# Editing a minibinder against an alkyl hydroperoxide reductase

Target, alkyl hydroperoxide reductase from Actinoplanes: MRAVTGLLACLPLFLGACAADAEAADSPFAACTALPSTPTANSLPDLKLPCFTGQEQVSLRSLRGPAVVNIWASWCQPCRKELPIMQQLADTAGDRLTVLGVDTGDSREAGASFAADKSVTFPTLFDEDRKLVNAVGGINLPVTVFLDATGKTYVNLLPLDAAKLTAMIKEHTGVAVTL

Starting binder, 70 residues: GDYVFYVEKDGDNFYYEFREDPDLSDQELMREAQQAFRRVLKENGLDLNDREIQRFLNQFFYRFYYYLQQ

Structure prediction before any mutation:
Amino acid sequence: MRAVTGLLACLPLFLGACAADAEAADSPFAACTALPSTPTANSLPDLKLPCFTGQEQVSLRSLRGPAVVNIWASWCQPCRKELPIMQQLADTAGDRLTVLGVDTGDSREAGASFAADKSVTFPTLFDEDRKLVNAVGGINLPVTVFLDATGKTYVNLLPLDAAKLTAMIKEHTGVAVTL
Amino acid sequence: GDYVFYVEKDGDNFYYEFREDPDLSDQELMREAQQAFRRVLKENGLDLNDREIQRFLNQFFYRFYYYLQQ
Repeated sequence: MRAVTGLLACLPLFLGACAADAEAADSPFAACTALPSTPTANSLPDLKLPCFTGQEQVSLRSLRGPAVVNIWASWCQPCRKELPIMQQLADTAGDRLTVLGVDTGDSREAGASFAADKSVTFPTLFDEDRKLVNAVGGINLPVTVFLDATGKTYVNLLPLDAAKLTAMIKEHTGVAVTL
Repeated sequence: GDYVFYVEKDGDNFYYEFREDPDLSDQELMREAQQAFRRVLKENGLDLNDREIQRFLNQFFYRFYYYLQQ
């Protein structure tokens, strides 16, 4: 009798595949390995958050500025208009300014679908428990944190259009961008 | 103007009055409102990450943002 033994051997492989791959949904976001780091701690909260892509832990304190950290969620209505502007910023600024997303209080599936619908691909962290937004004193989204090259931060609590974003980048990071 | 925050959780109602200060910027007003509401949640043992509270916050602060833009 052969049929039952072969079925049991397939179950371990199937379970392993389901456990590893089913929860790690395909991500529209770039890997976090390209994020510039520095041993000099910045003024961001002392938090480690998983990268959305690949799930490695990223230390916010080691992020090298100048950077824009955009805290968003798929259920956030003002984020729908803002997120494409953040992608345009990432495309335009290139290496002059890091754009880092933080998908907050969301499921991975909802965040990935929302970002894919908006063609958003900049590196993004996953913050299901709202650790970053709570640590910077925000409640509602979006929240945008500006990090300058010296490690200083400024927390913006209002949704941004292209003009306001450009002005705040110049003011709080010194980087000039045309959007 | 003055605002009254109303949060309902498990049959209890929580009220907070926020006073608009005309000398504050929109950013400062948003910060004051969010800090005040965070205090109300903490004082009443309410979890900021609770789904019902988050649903209320999303609607309330969205309307408050539109008010600030006027």

The binder began with two helices against the target. Helix 1 met the target's V155–L158 stretch and its loop around I139. Helix 2 shared that loop and also reached the target's W75, Q77, P78, R130, P159 and K164.

All structures and edit effects were computed, not measured. Each round edited the reference, meaning the best design up to that point, and was compared with it.

## Round 1: Q34A/L57N

After Q34A/L57N, predicted affinity held about level. In helix 1, A34 still packed against target I139 but lost glutamine's hydrogen bond to its backbone. In helix 2, N57 only grazed the isoleucine that leucine had rested on. Neither lost contact seemed essential, and the reference stayed.

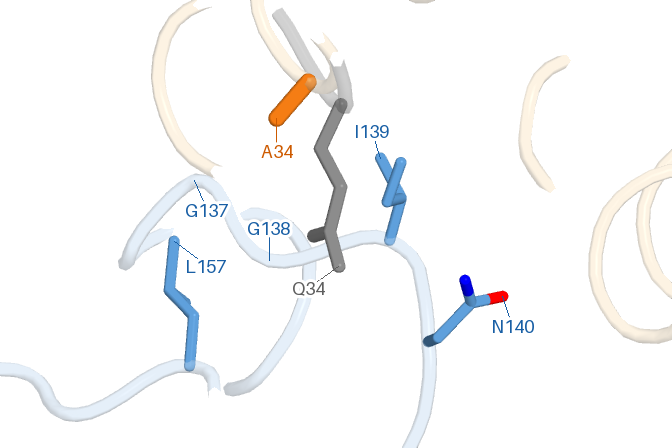
Q34A near target I139 and N140, with the old side chain gray, the new one orange and target residues blue. Each close-up shows one of several predicted models, with close polar atoms joined by dashes; a bond that most other predictions lack is treated as absent in the text.

## Round 2: Q27E/Q34R/N58A

Placed in the reference, Q27E/Q34R/N58A shifted predicted binding unfavorably. No reliable pose emerged. Binder Q27 and Q34 had hydrogen-bonded to the target's L157 and I139 backbones, respectively, and N58 had lain against target W75. Charging two neutral amides and truncating the third offered several possible causes, and the set was dropped.

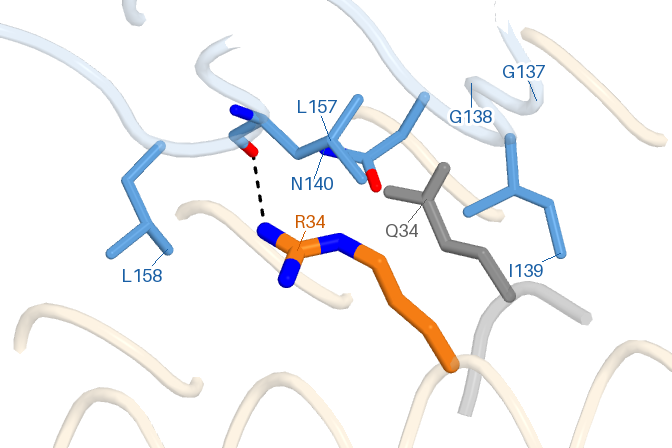
Q34R near target I139, N140 and L157.

## Round 3: Q27K/R31K

The Q27K/R31K binder was predicted to bind more weakly than the reference and was set aside. Both original helix 1 residues had packed against target L157, with Q27 hydrogen-bonding to target N156 and R31 to the V155 backbone. Lysine reproduces neither an amide nor arginine's broad guanidinium group, which may have mattered, but the pose was too uncertain to tell.

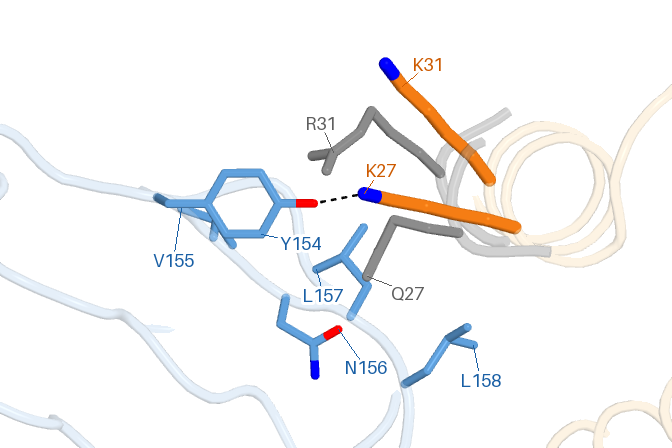
Q27K/R31K beside the target's Y154–L158 stretch.

## Round 4: F61L/Y65L

With F61L/Y65L, predicted affinity decreased. In helix 2, F61 had covered target I139 and N140, and Y65 had rested on target P159. Leucine keeps hydrophobicity but offers less reach and no flat face. That possibly explained the lack of a dependable pose, and both rings were retained.

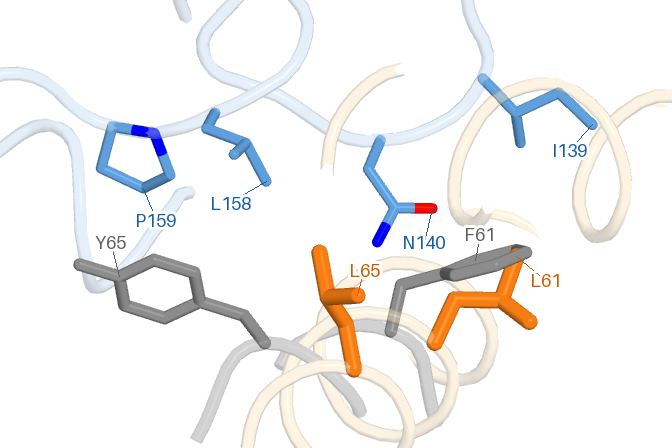
F61L/Y65L near target I139, N140, L158 and P159.

## Round 5: N49M/Y62R

N49M/Y62R shifted predicted binding sharply downward. Binder N49, in the loop between the helices, had only brushed target D129, R130 and N134, whereas Y62 in helix 2 had packed against target Q77 and P78. Trading a ring on proline for a flexible charge was a plausible cost, though with no settled pose the methionine could not be cleared. Neither edit was kept.

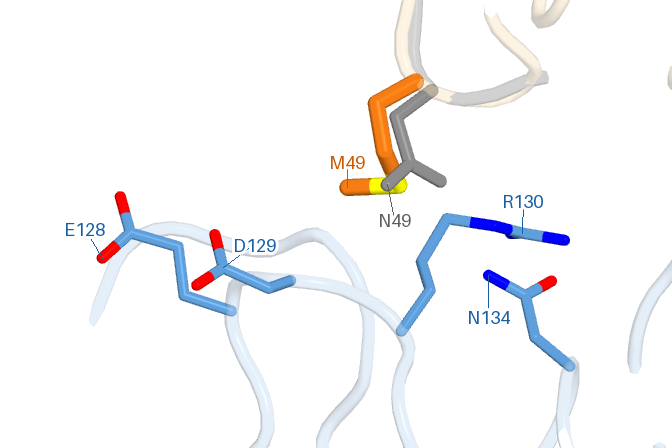
N49M laid onto the earlier design's pose, near target D129, R130 and N134.

## Round 6: Q27N/N49D/E52A

The Q27N/N49D/E52A binder was predicted to bind more strongly and became the reference. N27, one methylene shorter than glutamine, gave up the hydrogen bond to target N156, kept the one to the L157 backbone, and added bonds to Y154 and the V155 backbone. Binder D49 only skimmed target R130 and N134, and position 52 had no consistent contact before or after. The shorter amide's fit along the target strand was the likeliest explanation, although it was not tested alone.

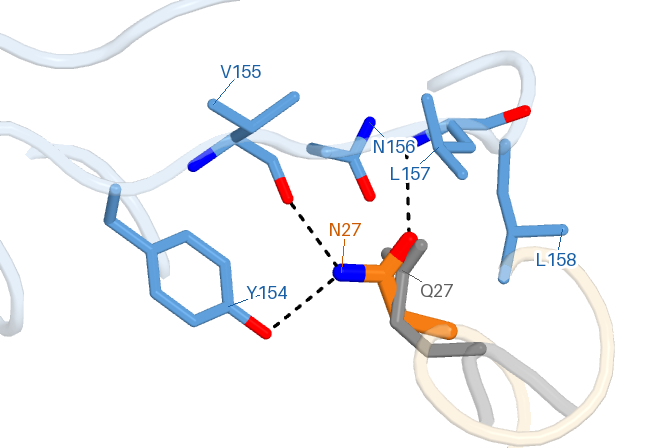
Q27N beside target Y154, V155, N156 and L157.

## Round 7: L48P/D49N

With L48P/D49N, predicted affinity rose substantially, making this the new reference. P48 gave up leucine's packing on target I139, while the restored N49 now hydrogen-bonded to target R130 and N134. In helix 2, Q54 gained packing on target W75, and N58 gained hydrogen bonds to target N140 and the Q77 backbone. Asparagine at 49 had made only glancing contact in the starting binder, so proline's rigidity may have helped position the loop.

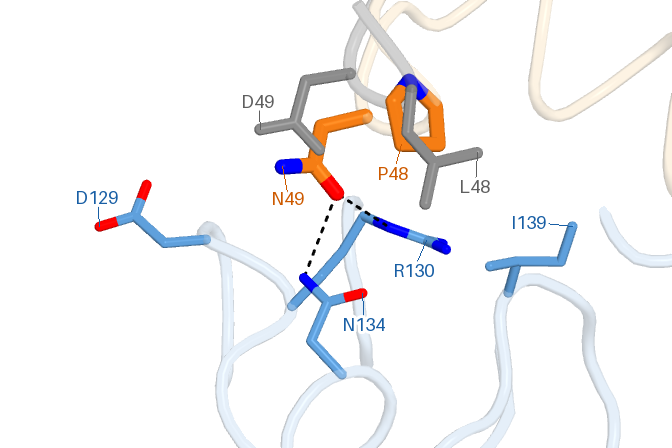
L48P/D49N near target R130, N134 and I139.

## Round 8: Q34R/R51V

Placed in the reference, Q34R/R51V greatly weakened predicted binding. Binder Q34 had hydrogen-bonded to the target backbone at I139 and N140, and R51, in helix 2, to the backbone at G105. As in round 2, a design carrying R34 had no trustworthy pose, hinting that a long cation fitted poorly beside target I139. Both edits were discarded.

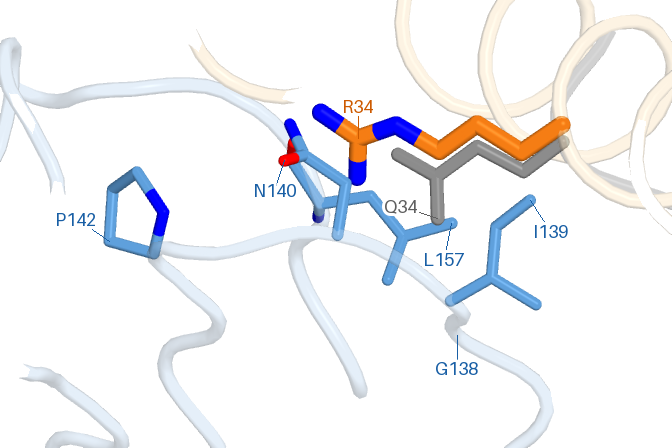
Q34R laid onto the earlier design's pose, near target I139, N140 and L157.

## Round 9: R31K/Y65L

The R31K/Y65L binder was predicted to bind less tightly than the reference and was not kept. K31 still touched target L157 but lost arginine's hydrogen bond to the target V136 backbone. L65 reached only target P159, where tyrosine had also covered L158, and binder Y62 lost contact with target Q77. Each edit had now appeared in two losing pairs, suggesting that the larger side chains fitted better, without showing which mattered more.

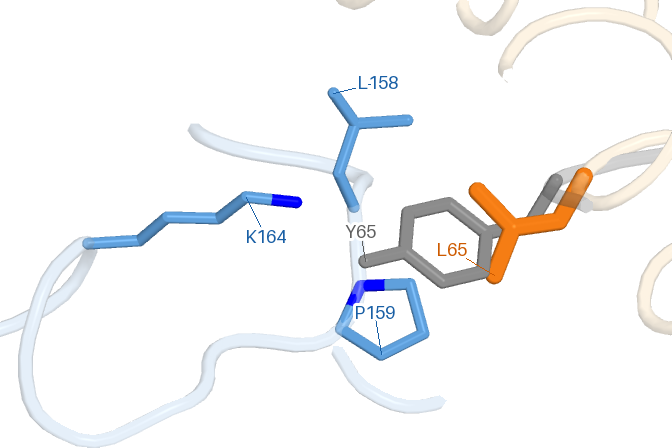
Y65L near target L158, P159 and K164.

## Round 10: N27D/N49W

Following N27D/N49W, predicted affinity fell steeply, and the reference stood. D27 kept the hydrogen bond to target Y154 but lost those to the V155 and L157 backbone, as might be expected of a carboxylate that cannot donate hydrogen bonds. W49 spread over the target from W75 to the I139 loop and still bonded to N134. However, its bond to R130 disappeared, as did binder N58's packing on target W75. The tryptophan's wider contact did not rescue the pair.

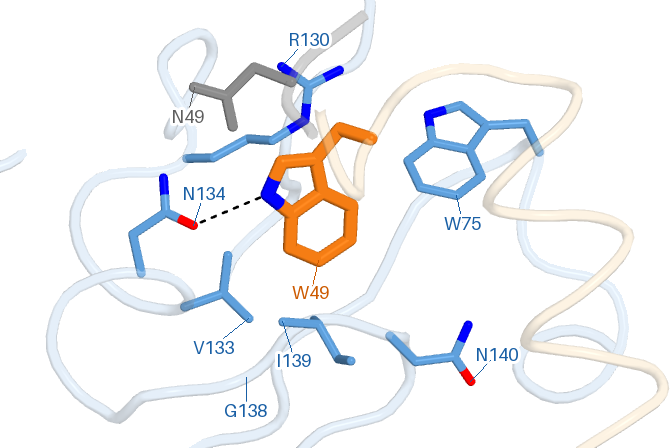
N49W among target W75, R130, N134 and I139.

## Round 11: N27M/M30F/P48I

N27M/M30F/P48I moved predicted binding strongly in the unfavorable direction and was rejected. M27 packed along target N156–L158 but made none of asparagine's hydrogen bonds. Nearby in helix 1, F30 touched only target L158, where flexible methionine had also reached L157. I48 restored packing on target I139, but two helix 2 contacts gained in round 7, to target W75 and the Q77 backbone, vanished. Nonpolar bulk apparently could not replace the polar network.

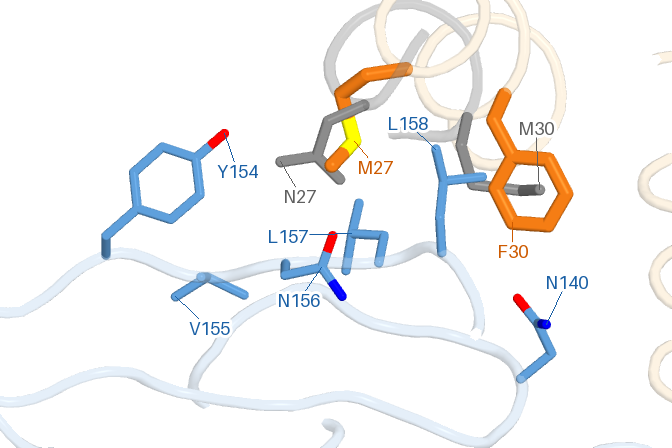
N27M/M30F beside target Y154, N156, L157 and L158.

## Round 12: N27D/R51D/N58H

The N27D/R51D/N58H binder was predicted to bind far more weakly than the reference. No convincing pose remained, and it was dropped. All three original residues had hydrogen-bonded to target backbone: N27 at V155 and L157, R51 at G105, and N58 at Q77 and L141. D27 was again suspect, though the other edits could have contributed.

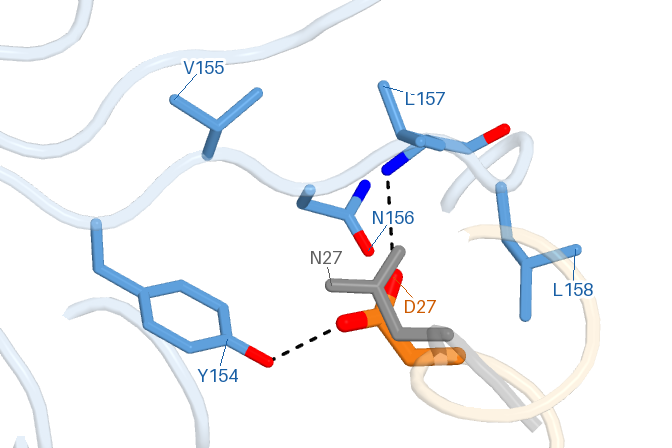
N27D beside target Y154, V155 and L157.

## Round 13: N58H/Y62F/Y65W

With N58H/Y62F/Y65W, predicted affinity stayed about the same, leaving the reference in place. H58 preserved packing on target W75 and C76 and hydrogen bonds to N140 and the Q77 backbone, but lost the bond to L141. F62 and W65 each kept their target proline, P78 and P159, while losing Q77 and L158, respectively. These swaps seemed to preserve the essential chemistry, making H58 a less likely cause of round 12's decline.

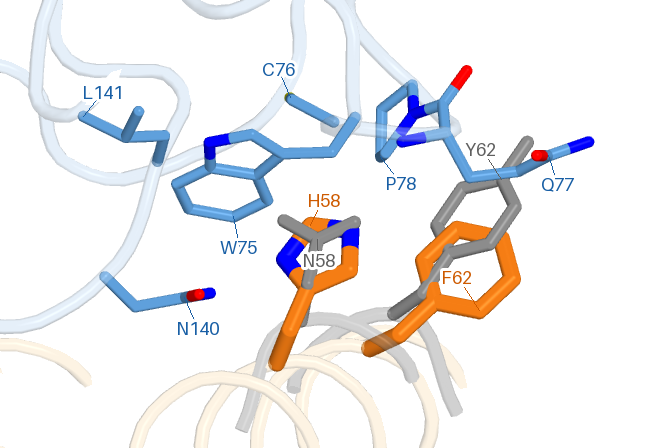
N58H/Y62F near target W75, C76, Q77, P78 and N140.

## Round 14: R51V/Q59H

R51V/Q59H left predicted binding roughly where it was and was not carried forward. V51 lost arginine's hydrogen bond to the target G105 backbone. H59, also in helix 2, grazed target Q77, where glutamine had made no lasting contact. The G105 bond thus looked dispensable, pointing to Q34R as the likelier problem in round 8.

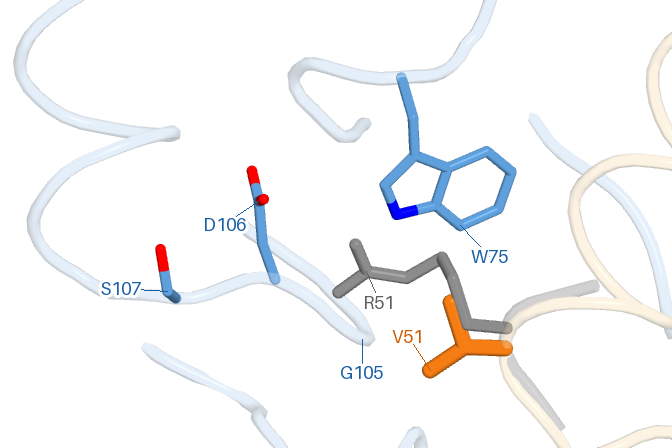
R51V near target W75, G105 and D106.

## Round 15: Q34L/R38E

The Q34L/R38E binder was predicted to bind more strongly and became the reference. Both helix 1 positions lost their hydrogen bonds to the target's G138–N140 backbone but kept packing on I139, and L34 also reached target L157. The pose shifted: binder Y65 gained a hydrogen bond to the target P159 backbone, while F61 left I139. Leucine bridging two hydrophobic side chains plausibly helped, but its effect could not be separated from the charge reversal at 38.

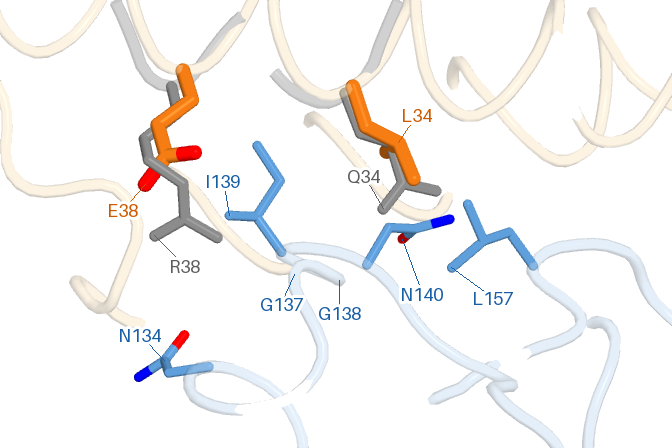
Q34L/R38E near target G138, I139, N140 and L157.

## Round 16: Y16D/N49D

After Y16D/N49D, predicted affinity dropped sharply, and the pair was discarded. D49 formed a salt bridge with target R130 and kept the hydrogen bond to N134, while binder F61 lost its packing on target N140. These contacts did not explain so large a decline. Position 16, in the binder's second strand, had no stable target contact either way, so aspartate there may instead have disturbed the binder's fold.

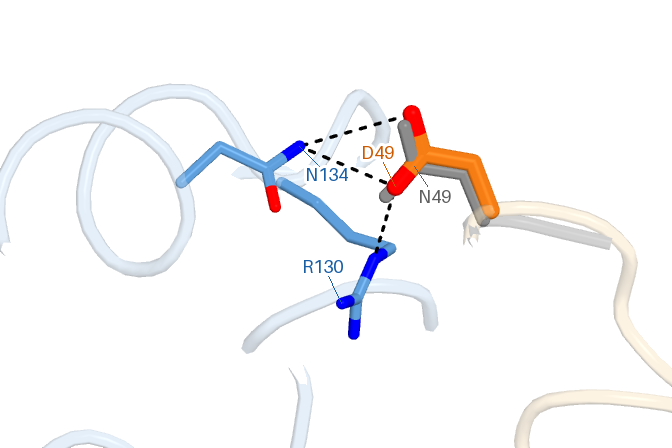
N49D beside target R130 and N134.

## The resulting design

The best design came from round 15 and differed from the start by Q27N/Q34L/R38E/L48P/E52A. It had a confidently modelled interface and was predicted to bind far better than the starting binder.

Final sequence: GDYVFYVEKDGDNFYYEFREDPDLSDNELMREALQAFERVLKENGLDPNDRAIQRFLNQFFYRFYYYLQQ

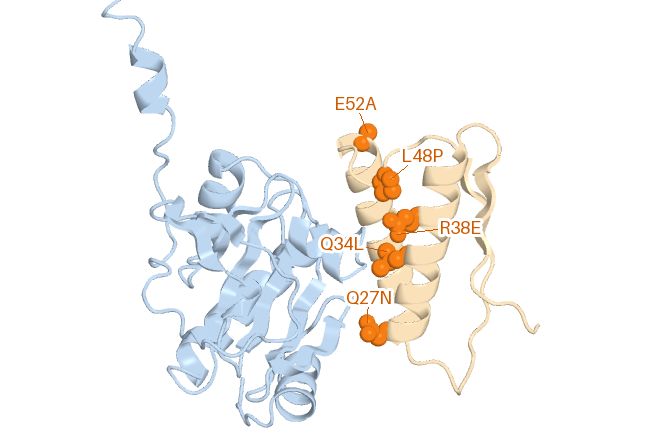
The final complex, with the target pale blue, the binder pale orange and side chains that differ from the start shown as orange spheres.

## What the predictions favor

These preferences are inferences, since edits always came in groups. On helix 1, the predictions favor a short, neutral amide at 27 to hydrogen-bond with target Y154 and the neighboring backbone. They also favor nonpolar packing on the target's I139, L157 and L158, supplied by binder M30 and L34 and flanked by R31 and E38.

In the binder loop, they favor proline at 48 with asparagine at 49, facing target R130 and N134. On helix 2, Q54 and N58 provide polar contacts around target W75 and the I139 loop, with histidine tolerated at 58. Aromatic rings are favored at 61, 62 and 65, against target N140, P78 and P159, while Y65 and Q69 hydrogen-bond to target K164.

The predictions argue against charged or nonpolar replacements at binder position 27, lysine at 31, arginine at 34, large nonpolar residues at 49 and removing the helix 2 rings. They also call for caution about adding charge to the binder's strand at 16, even though it makes no steady contact with the target.